Biochemist: The target is a DUF1059 domain-containing protein from a Deltaproteobacteria bacterium: MMVKFLVSCRACQRPVMLTARISDPELAELREHLRTAHPAMRLPPSPGVEETLQYFRVEPESGLHEAA

The starting nanobody, numbered sequentially, is: QVQLQQSGGGLVQAGGSLRLSCAASGRTFRTLLTGWFRQAPGKEREFVGGIIFIFDRTTYADSVRGRFTISRDDAKATVYLQMNSLKPEDTAVYYCATATGSILSLDLSDMDIWGQGTQVTVSS

In silico complex, binder last:
């Protein structure tokens, strides 16, 4: 079983990704969402993991798991 | 370097309860989560449940949902697995694990740091 996370933006409420893993590529996509959809936010050039994730809701999706 | 020290476990009759502990120690390194896994004899290691610290969220495998609960004590840098209504099929070595770096995943293959394992035996 693979645990997946639904990641939604707290500012606009849109789902951004459904993923089993948040690492550098996923963080880059989340930061890009903030910069393009919410330019009034002043993100530092290299925000940390928690600094990035505070703007998102991350929920394990119990019914959406990897099908074989 | 983070080390995970497990404690708890042992032998218990079906229907009983146990609480496992997973204490982090070593050089300070902020981890994002703790996963619990188990491995029964002759079987592959499987996910049991996990806690995501930044979101204070827990999730569980279907086989343990409603019977197992994960909690934490930040002052002790310790995560707990409370196991209730234990069944013989819960017999396994239980492991806590986490990943180093900036990875948020509860997948077994992403775990870098493992506890030493704790035997849980549930008798009929």
């Amino acid at each position: 079983m693979m645990v997946k996370f639904l990641v939604s933006c707290r500012a606009c409420q849109r789902p951004v990704m459904l993923t089993a893993r948040i690492s550098d590529p996923e963080l880059a996509e989340l930061r890009e969402h903030l910069r393009t959809a919410h330019p009034a936010m002043r993100l530092p050039p290299s925000p940390g993991v928690e600094e990035t994730l505070q703007y998102f809701r991350v929920e394990p999706e119990s019914g959406l798991h990897e099908a074989a | 370097q983070v080390q995970l020290q497990q404690s708890g476990g042992g032998l218990v009759q079906a229907g009983g309860s146990l609480r496992l502990s997973c204490a982090a120690s070593g050089r300070t390194f902020r981890t994002l989560l703790t996963g619990w896994f188990r491995q029964a004899p002759g079987k592959e290691r499987e996910f049991v449940g996990g806690i995501i610290f930044i979101f204070d969220r827990t999730t569980y495998a279907d086989s343990v949902r409603g019977r197992f609960t994960i909690s934490r004590d930040d002052a002790k840098a310790t995560v707990y697995l409370q196991m209730n209504s234990l069944k013989p099929e819960d017999t396994a070595v239980y492991y806590c694990a986490t990943a180093t770096g900036s990875i948020l995943s509860l997948d077994l293959s992403d775990m870098d740091i493992w506890g030493q394992g704790t035997q849980v035996t549930v008798s009929s």

Structural biologist: All structures and binding outcomes here are computed predictions, not measurements.

Biochemist: The first trial makes T31I, F55Y and T100S. Phe55 in CDR2 rests against target Val58; neither threonine has a steady contact. Is predicted binding worse than for the parent, the best design so far?

Structural biologist: Yes, far worse, with no reliable pose. Position 55 may lack room for an added hydroxyl, but the edits can't be separated.

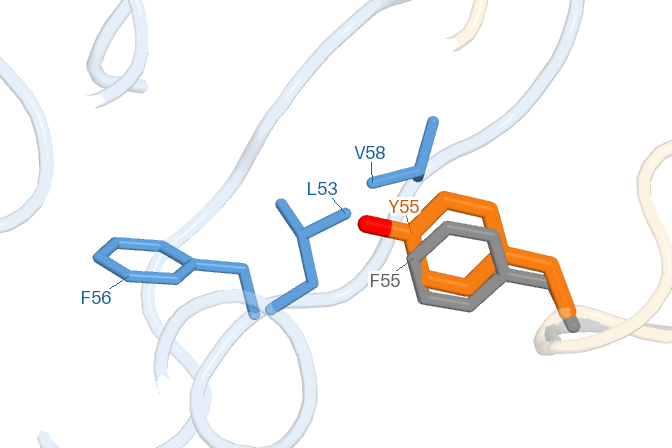
F55Y overlaid on the parent's pose near target Leu53, Phe56 and Val58, with the old side chain gray, the new orange and the target blue. Dashes in these pictures mark polar contacts in a single prediction; the discussion ignores those that don't recur across predictions.

Biochemist: Next come R30A, L104I and S105I. Arg30 has no steady partner. In CDR3, Leu104 contacts target Phe5 and Ile22, hydrogen-bonding backbone to backbone with the latter, and Ser105 meets target Arg21. Predicted verdict?

Structural biologist: Strongly detrimental; no convincing complex forms. Adjacent beta-branched residues might distort that backbone pairing.

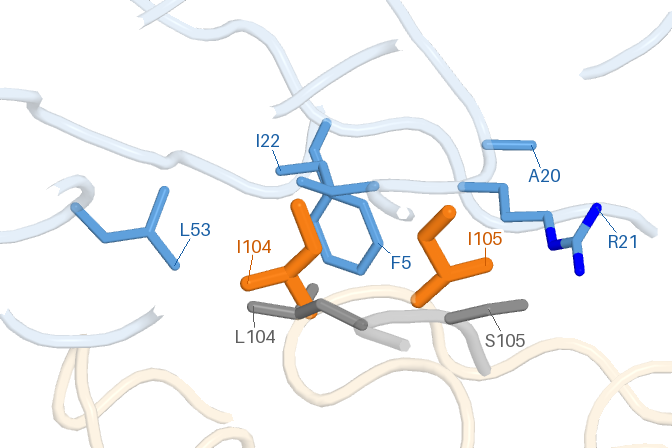
L104I and S105I overlaid on the parent's pose near target Phe5, Arg21 and Ile22.

Biochemist: Should I52E, S105E and D110E keep, gain or lose binding? Ile52 touches target Phe5, while Ser105 and Asp110 meet target Arg21, the aspartate through a salt bridge.

Structural biologist: They are likely to lose a great deal, and the pose is uncertain. Burying a charge against target Phe5 is a plausible cost.

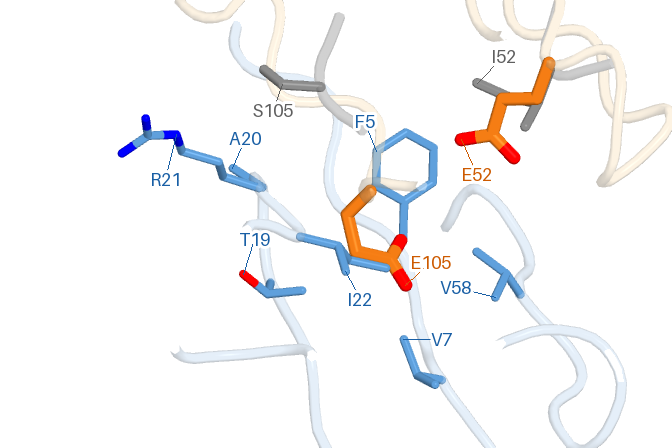
S105E and I52E overlaid on the parent's pose near target Phe5 and Arg21.

Biochemist: Do F55V and R57K leave the target more firmly bound? Phe55 contacts target Val58, and binder Arg57 only grazes target Val58 and Pro60.

Structural biologist: Yes, more firmly in the model, so both carry forward. Val55 keeps the contact, while Lys57 lies against target Pro60 and forms a salt bridge with target Glu59. That charge pair may explain the gain.

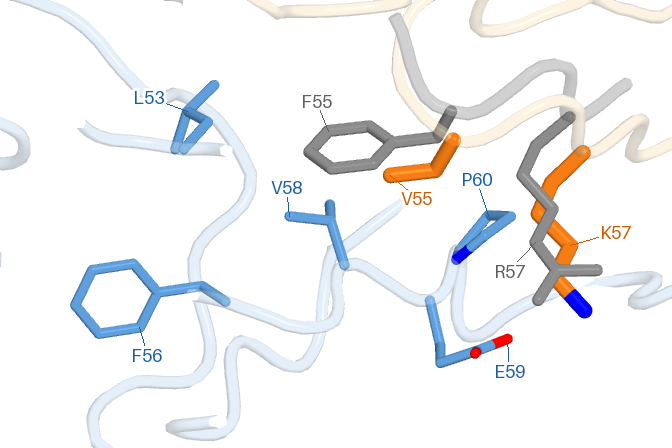
R57K and F55V near target Val58, Glu59 and Pro60.

Biochemist: Choose a label for L33S with V55G. Leu33 in CDR1 has no steady partner; Val55 touches target Val58.

Structural biologist: Beneficial, by prediction, and this becomes the parent. Neither new residue makes steady contact, but Ile52 reaches target Val58 and Lys57 settles against target Glu59, although Ile54 leaves target Glu50. Glycine perhaps lets CDR2 seat itself better.

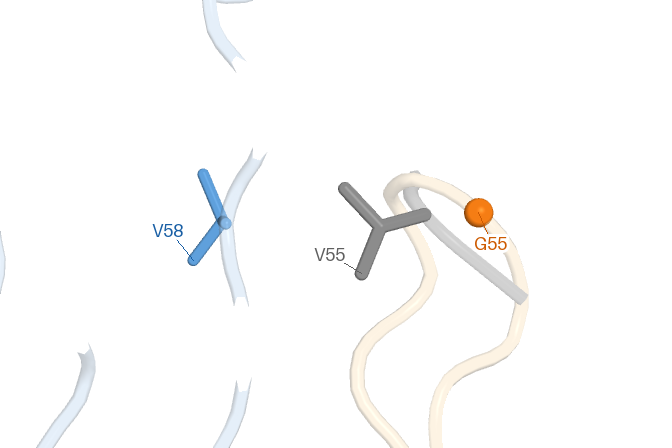
V55G near target Val58.

Biochemist: Do I52F, T59V and S102D make a worse binder? Ile52 contacts target Phe5 and Val58, Thr59 contacts target Val3 and Pro60, and Ser102 skims the target around Ser23 and Val49.

Structural biologist: Yes, a far worse one is predicted. Asp102 reaches target Val49, but Phe52 trades target Val58 for Pro60 and Val59 loses target Val3. Lys57's salt bridge and Leu106's contact with target Phe5 disappear, suggesting the ring displaces its neighbors.

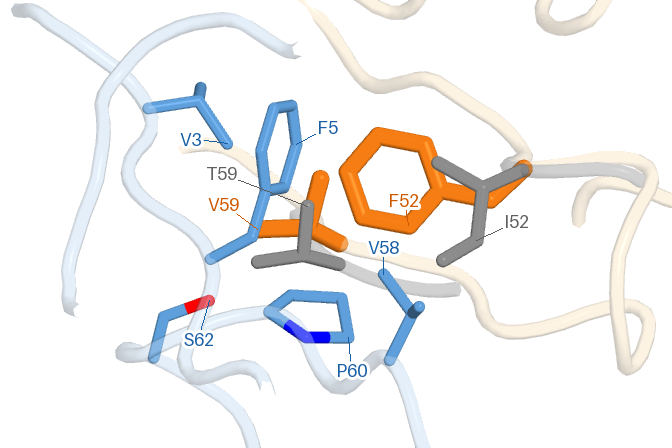
I52F and T59V near target Val3, Phe5, Val58 and Pro60.

Biochemist: Your verdict on R30L, S102E and L104F? Arg30 now forms a salt bridge with target Glu50, Ser102 touches only lightly, and Leu104 meets target Phe5 and the Ile22 backbone.

Structural biologist: Very detrimental in the model. Phe104 keeps those contacts and reaches target Val58, but Leu30 loses the bridge and Glu102 sits near target Asp24. Repulsion may outweigh the added packing.

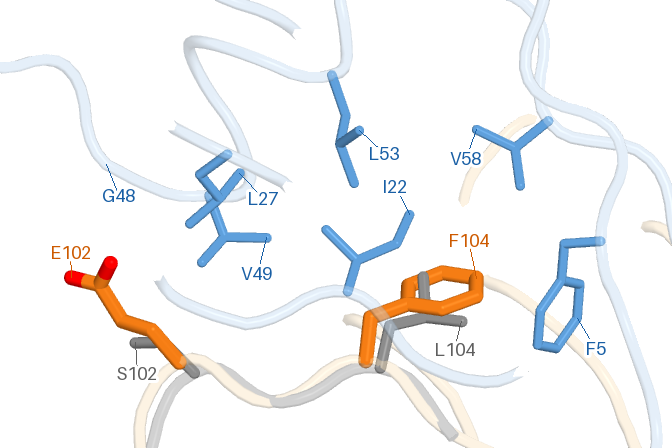
L104F and S102E near target Phe5, Ile22, Val49 and Val58.

Biochemist: What is expected of S105R with L106Y? Ser105 brushes target Phe5, Ala20 and Arg21; Leu106 nestles against target Val3 and Phe5.

Structural biologist: A large loss of binding, with no dependable pose. Arginine might repel target Arg21, and tyrosine could overfill the leucine's site.

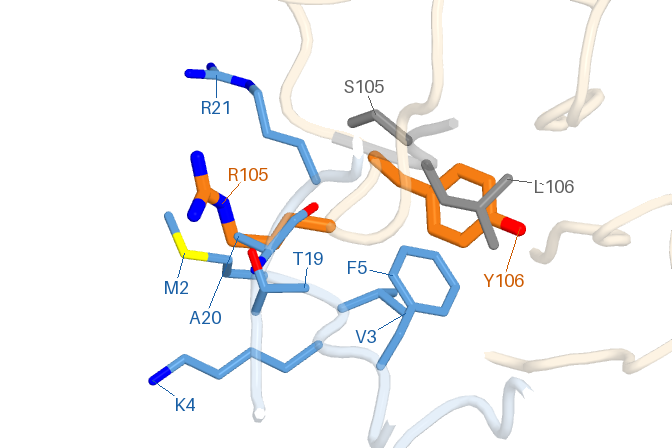
S105R and L106Y overlaid on the parent's pose near target Val3, Phe5 and Arg21.

Biochemist: Is the hold firmer with I52L and K57L? Ile52 touches target Phe5 and Val58; Lys57 pairs with target Glu59 beside Pro60.

Structural biologist: No, the predicted hold is much weaker. Leu52 keeps only target Phe5, and Thr59 loses target Val3. Leu57 contacts target Val58 and Pro60, but hydrophobic contact apparently cannot replace the salt bridge.

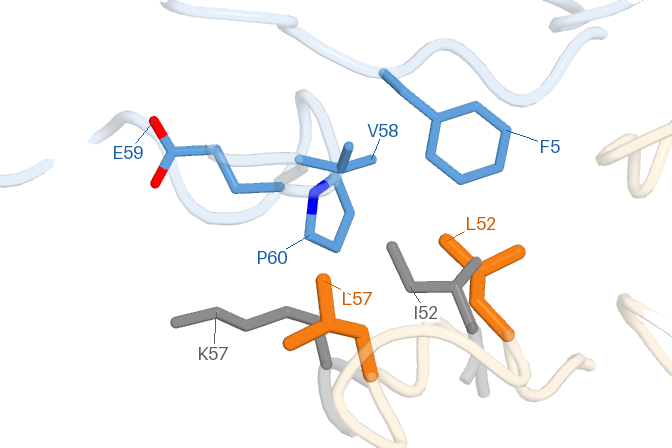
K57L and I52L near target Phe5, Val58, Glu59 and Pro60.

Biochemist: How would you label I54L with D110N? Ile54 contacts target Leu53, and Asp110 pairs with target Arg21.

Structural biologist: Strongly detrimental, as computed. Leu54 switches to target Val58, and neutral Asn110 hardly reaches target Arg21. Losing the charge pair probably hurts, despite Asp107 gaining contact with target Met2 and a hydrogen bond to the Val3 backbone.

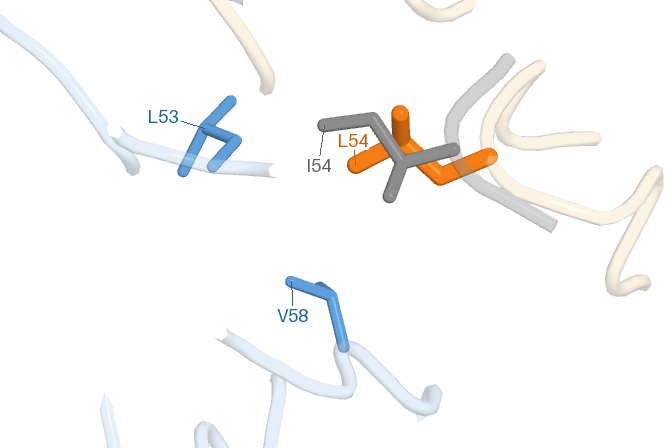
I54L near target Leu53 and Val58.

Biochemist: Is binding worse after T58S, A99P and I103H? Thr58 grazes target Pro60, Ala99 has no steady contact, and Ile103 skims target Ile22 and Ser23.

Structural biologist: No, it is predicted to be better, and all three carry forward. His103 makes hydrogen bonds to the target's Ile22 backbone and Asp24, and lies against its Ser23, Leu27 and Val49. Ser102 also gains target Ser23, though Arg30 loses its bridge. Ser58 and Pro99 contact little, so the histidine, a polar ring suited to this mixed surface, is the likeliest contributor.

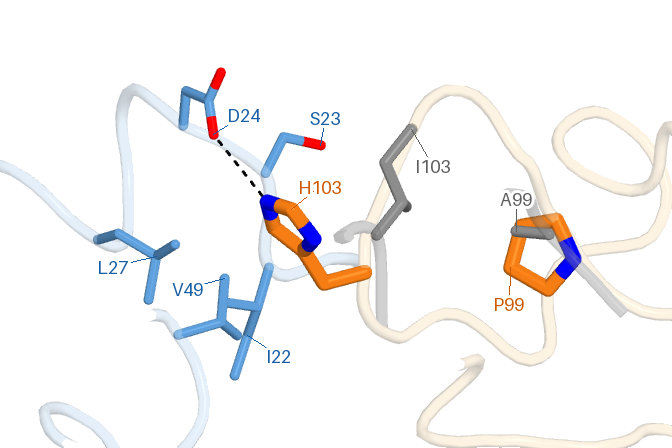
I103H and A99P with target Ile22, Ser23, Asp24, Leu27 and Val49.

Biochemist: And the verdict on T59S with S102A? Thr59 touches target Val3 and Pro60; Ser102 touches target Ser23.

Structural biologist: Neutral in the model, so the parent stays. Ser59 keeps only target Val3, and Ala102 makes glancing contact. Gains elsewhere may compensate: Lys57 hydrogen-bonds to the target's Val58 backbone, and Asp107 meets target Met2.

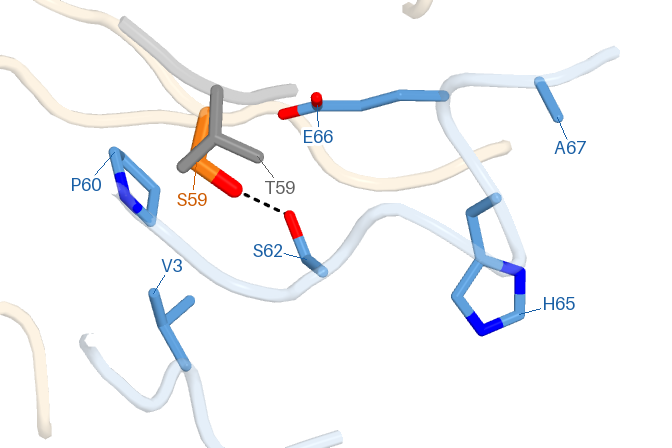
T59S near target Val3 and Pro60.

Biochemist: Would L32Y and K57F keep, gain or lose binding? Leu32 lies against target Glu50, and Lys57 bridges to target Glu59.

Structural biologist: A large loss is expected. Tyr32 adds target Val49, and Phe57 spreads across target Phe5 and Val58 through Pro60. But the bridge goes, Ile52 and Ile54 lose target Val58, and Thr59 loses target Pro60. The ring seems to crowd them out.

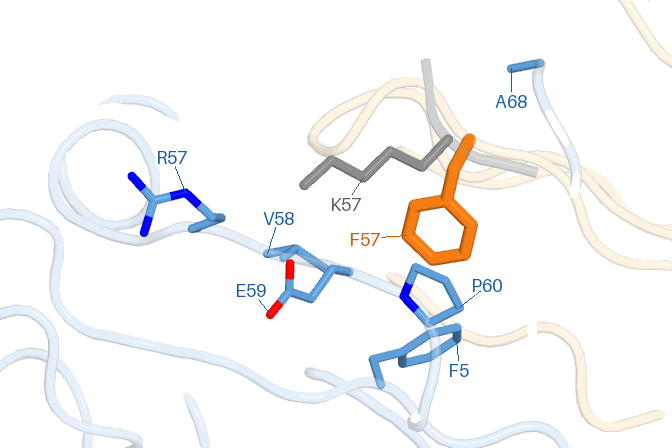
K57F near target Phe5, Val58, Glu59 and Pro60.

Biochemist: Do S105G, L106D and D110E tighten the hold? Ser105 and Asp110 engage target Arg21, while Leu106 covers target Val3 and Phe5.

Structural biologist: No, predicted binding falls steeply, leaving no trustworthy pose. A carboxylate on that hydrophobic patch is my main suspect.

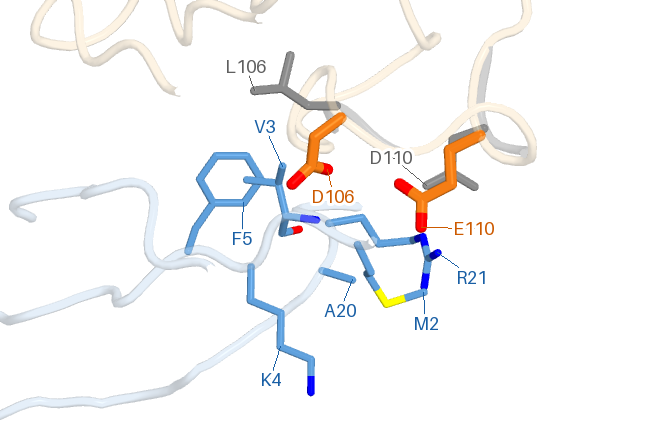
L106D and D110E overlaid on the parent's pose near target Val3, Phe5 and Arg21.

Biochemist: Which label fits I54V, T59Y and S105D? Ile54 contacts target Leu53 and Val58, Thr59 target Val3 and Pro60, and Ser105 target Arg21.

Structural biologist: Highly detrimental, by prediction. Val54 keeps its partners, Asp105 forms a salt bridge with target Arg21, and Tyr59 reaches target Phe5 and Leu64 through Glu66. But the pose shifts, perhaps to fit the tyrosine. CDR1 gains contacts, while Phe47 loses target Val3 and Ile52 loses target Val58.

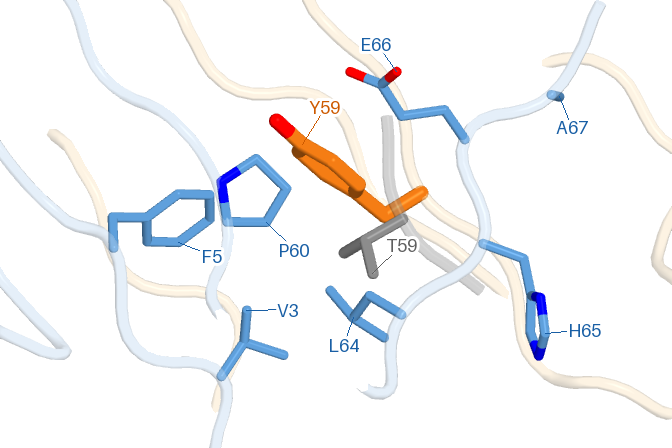
T59Y near target Val3, Phe5, Pro60, Leu64 and His65.

Biochemist: Do L32I, S102H and H103S weaken binding? Leu32 touches target Glu50, Ser102 target Ser23, and His103 hydrogen-bonds to target Ile22 and Asp24.

Structural biologist: Yes, greatly, in the model. Ile32 loses contact, Ser103 loses the hydrogen bonds, and Asp107 loses a salt bridge to target Arg21. His102 reaches target Val49, but apparently cannot stand in for histidine at 103.

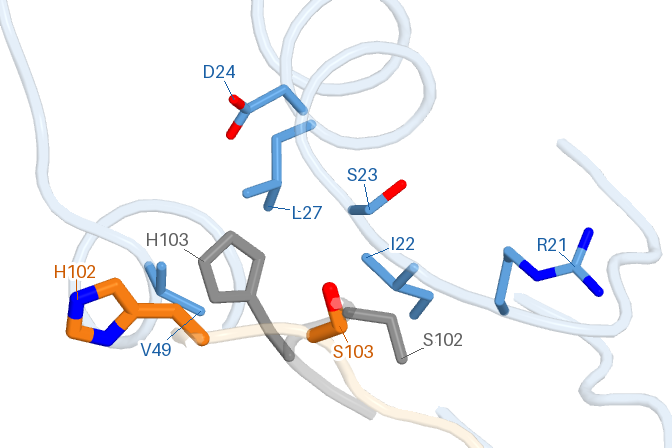
H103S and S102H near target Ile22, Ser23, Asp24 and Val49.

Biochemist: What is the verdict on T59A with L106I? Thr59 contacts target Val3 and Pro60; Leu106 contacts target Val3 and Phe5.

Structural biologist: Strongly detrimental, as predicted binding goes. Ile106 keeps both partners and Ala59 swaps target Pro60 for Leu64. Lys57 loosens against target Glu59 and Ser102 leaves target Ser23, while Arg30 regains its bridge. These contacts don't readily explain so large a drop.

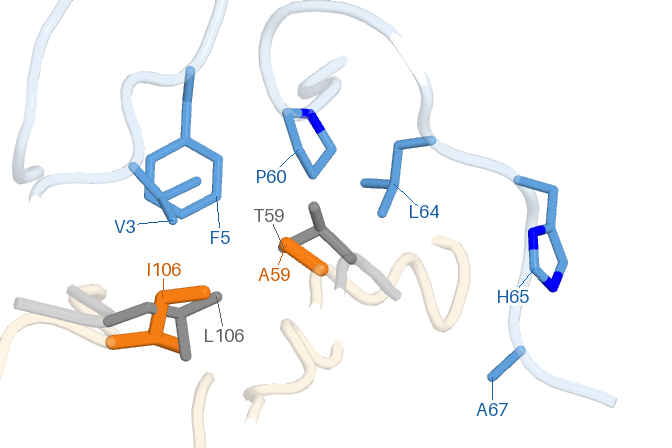
T59A and L106I near target Val3, Phe5, Pro60 and Leu64.

Biochemist: Which design is best overall?

Structural biologist: The one carrying L33S, F55G, R57K, T58S, A99P and I103H. It is predicted to bind far better than the start, with a confidently modelled interface: QVQLQQSGGGLVQAGGSLRLSCAASGRTFRTLSTGWFRQAPGKEREFVGGIIFIGDKSTYADSVRGRFTISRDDAKATVYLQMNSLKPEDTAVYYCATPTGSHLSLDLSDMDIWGQGTQVTVSS

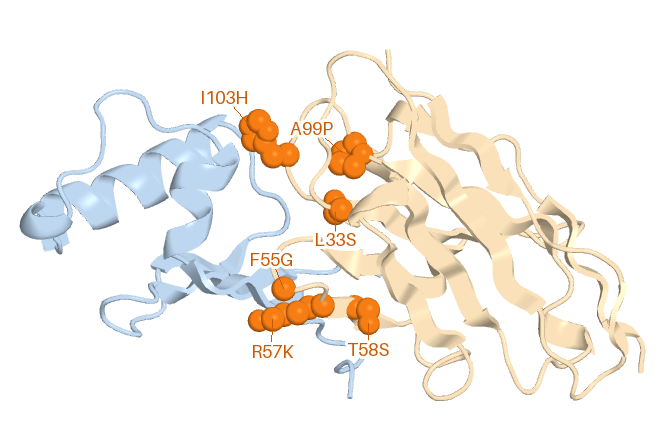
The final complex, with the target pale blue, the binder pale orange and changed side chains as orange spheres.

Biochemist: So what does this target want?

Structural biologist: The predictions favor aliphatic side chains on its hydrophobic patch: binder Ile52, Ile54, Leu104 and Leu106 cover target Val3, Phe5, Ile22, Leu53 and Val58, with framework Phe47 alongside. Binder His103 and Leu104 pair with the target's Ile22 backbone, and the histidine also bonds to target Asp24. Complementary charges flank the patch, with Lys57 facing target Glu59, and Asp107 and Asp110 facing target Arg21. Binder positions 55, 59, 102 and 105 seem to suit small residues.

The predictions disfavor charges on the patch, acids near target Asp24, new aromatic bulk at binder positions 52, 57, 59 or 106, and losing the salt bridges to target Glu59 and Arg21. Every trial combines edits, so each preference is an inference.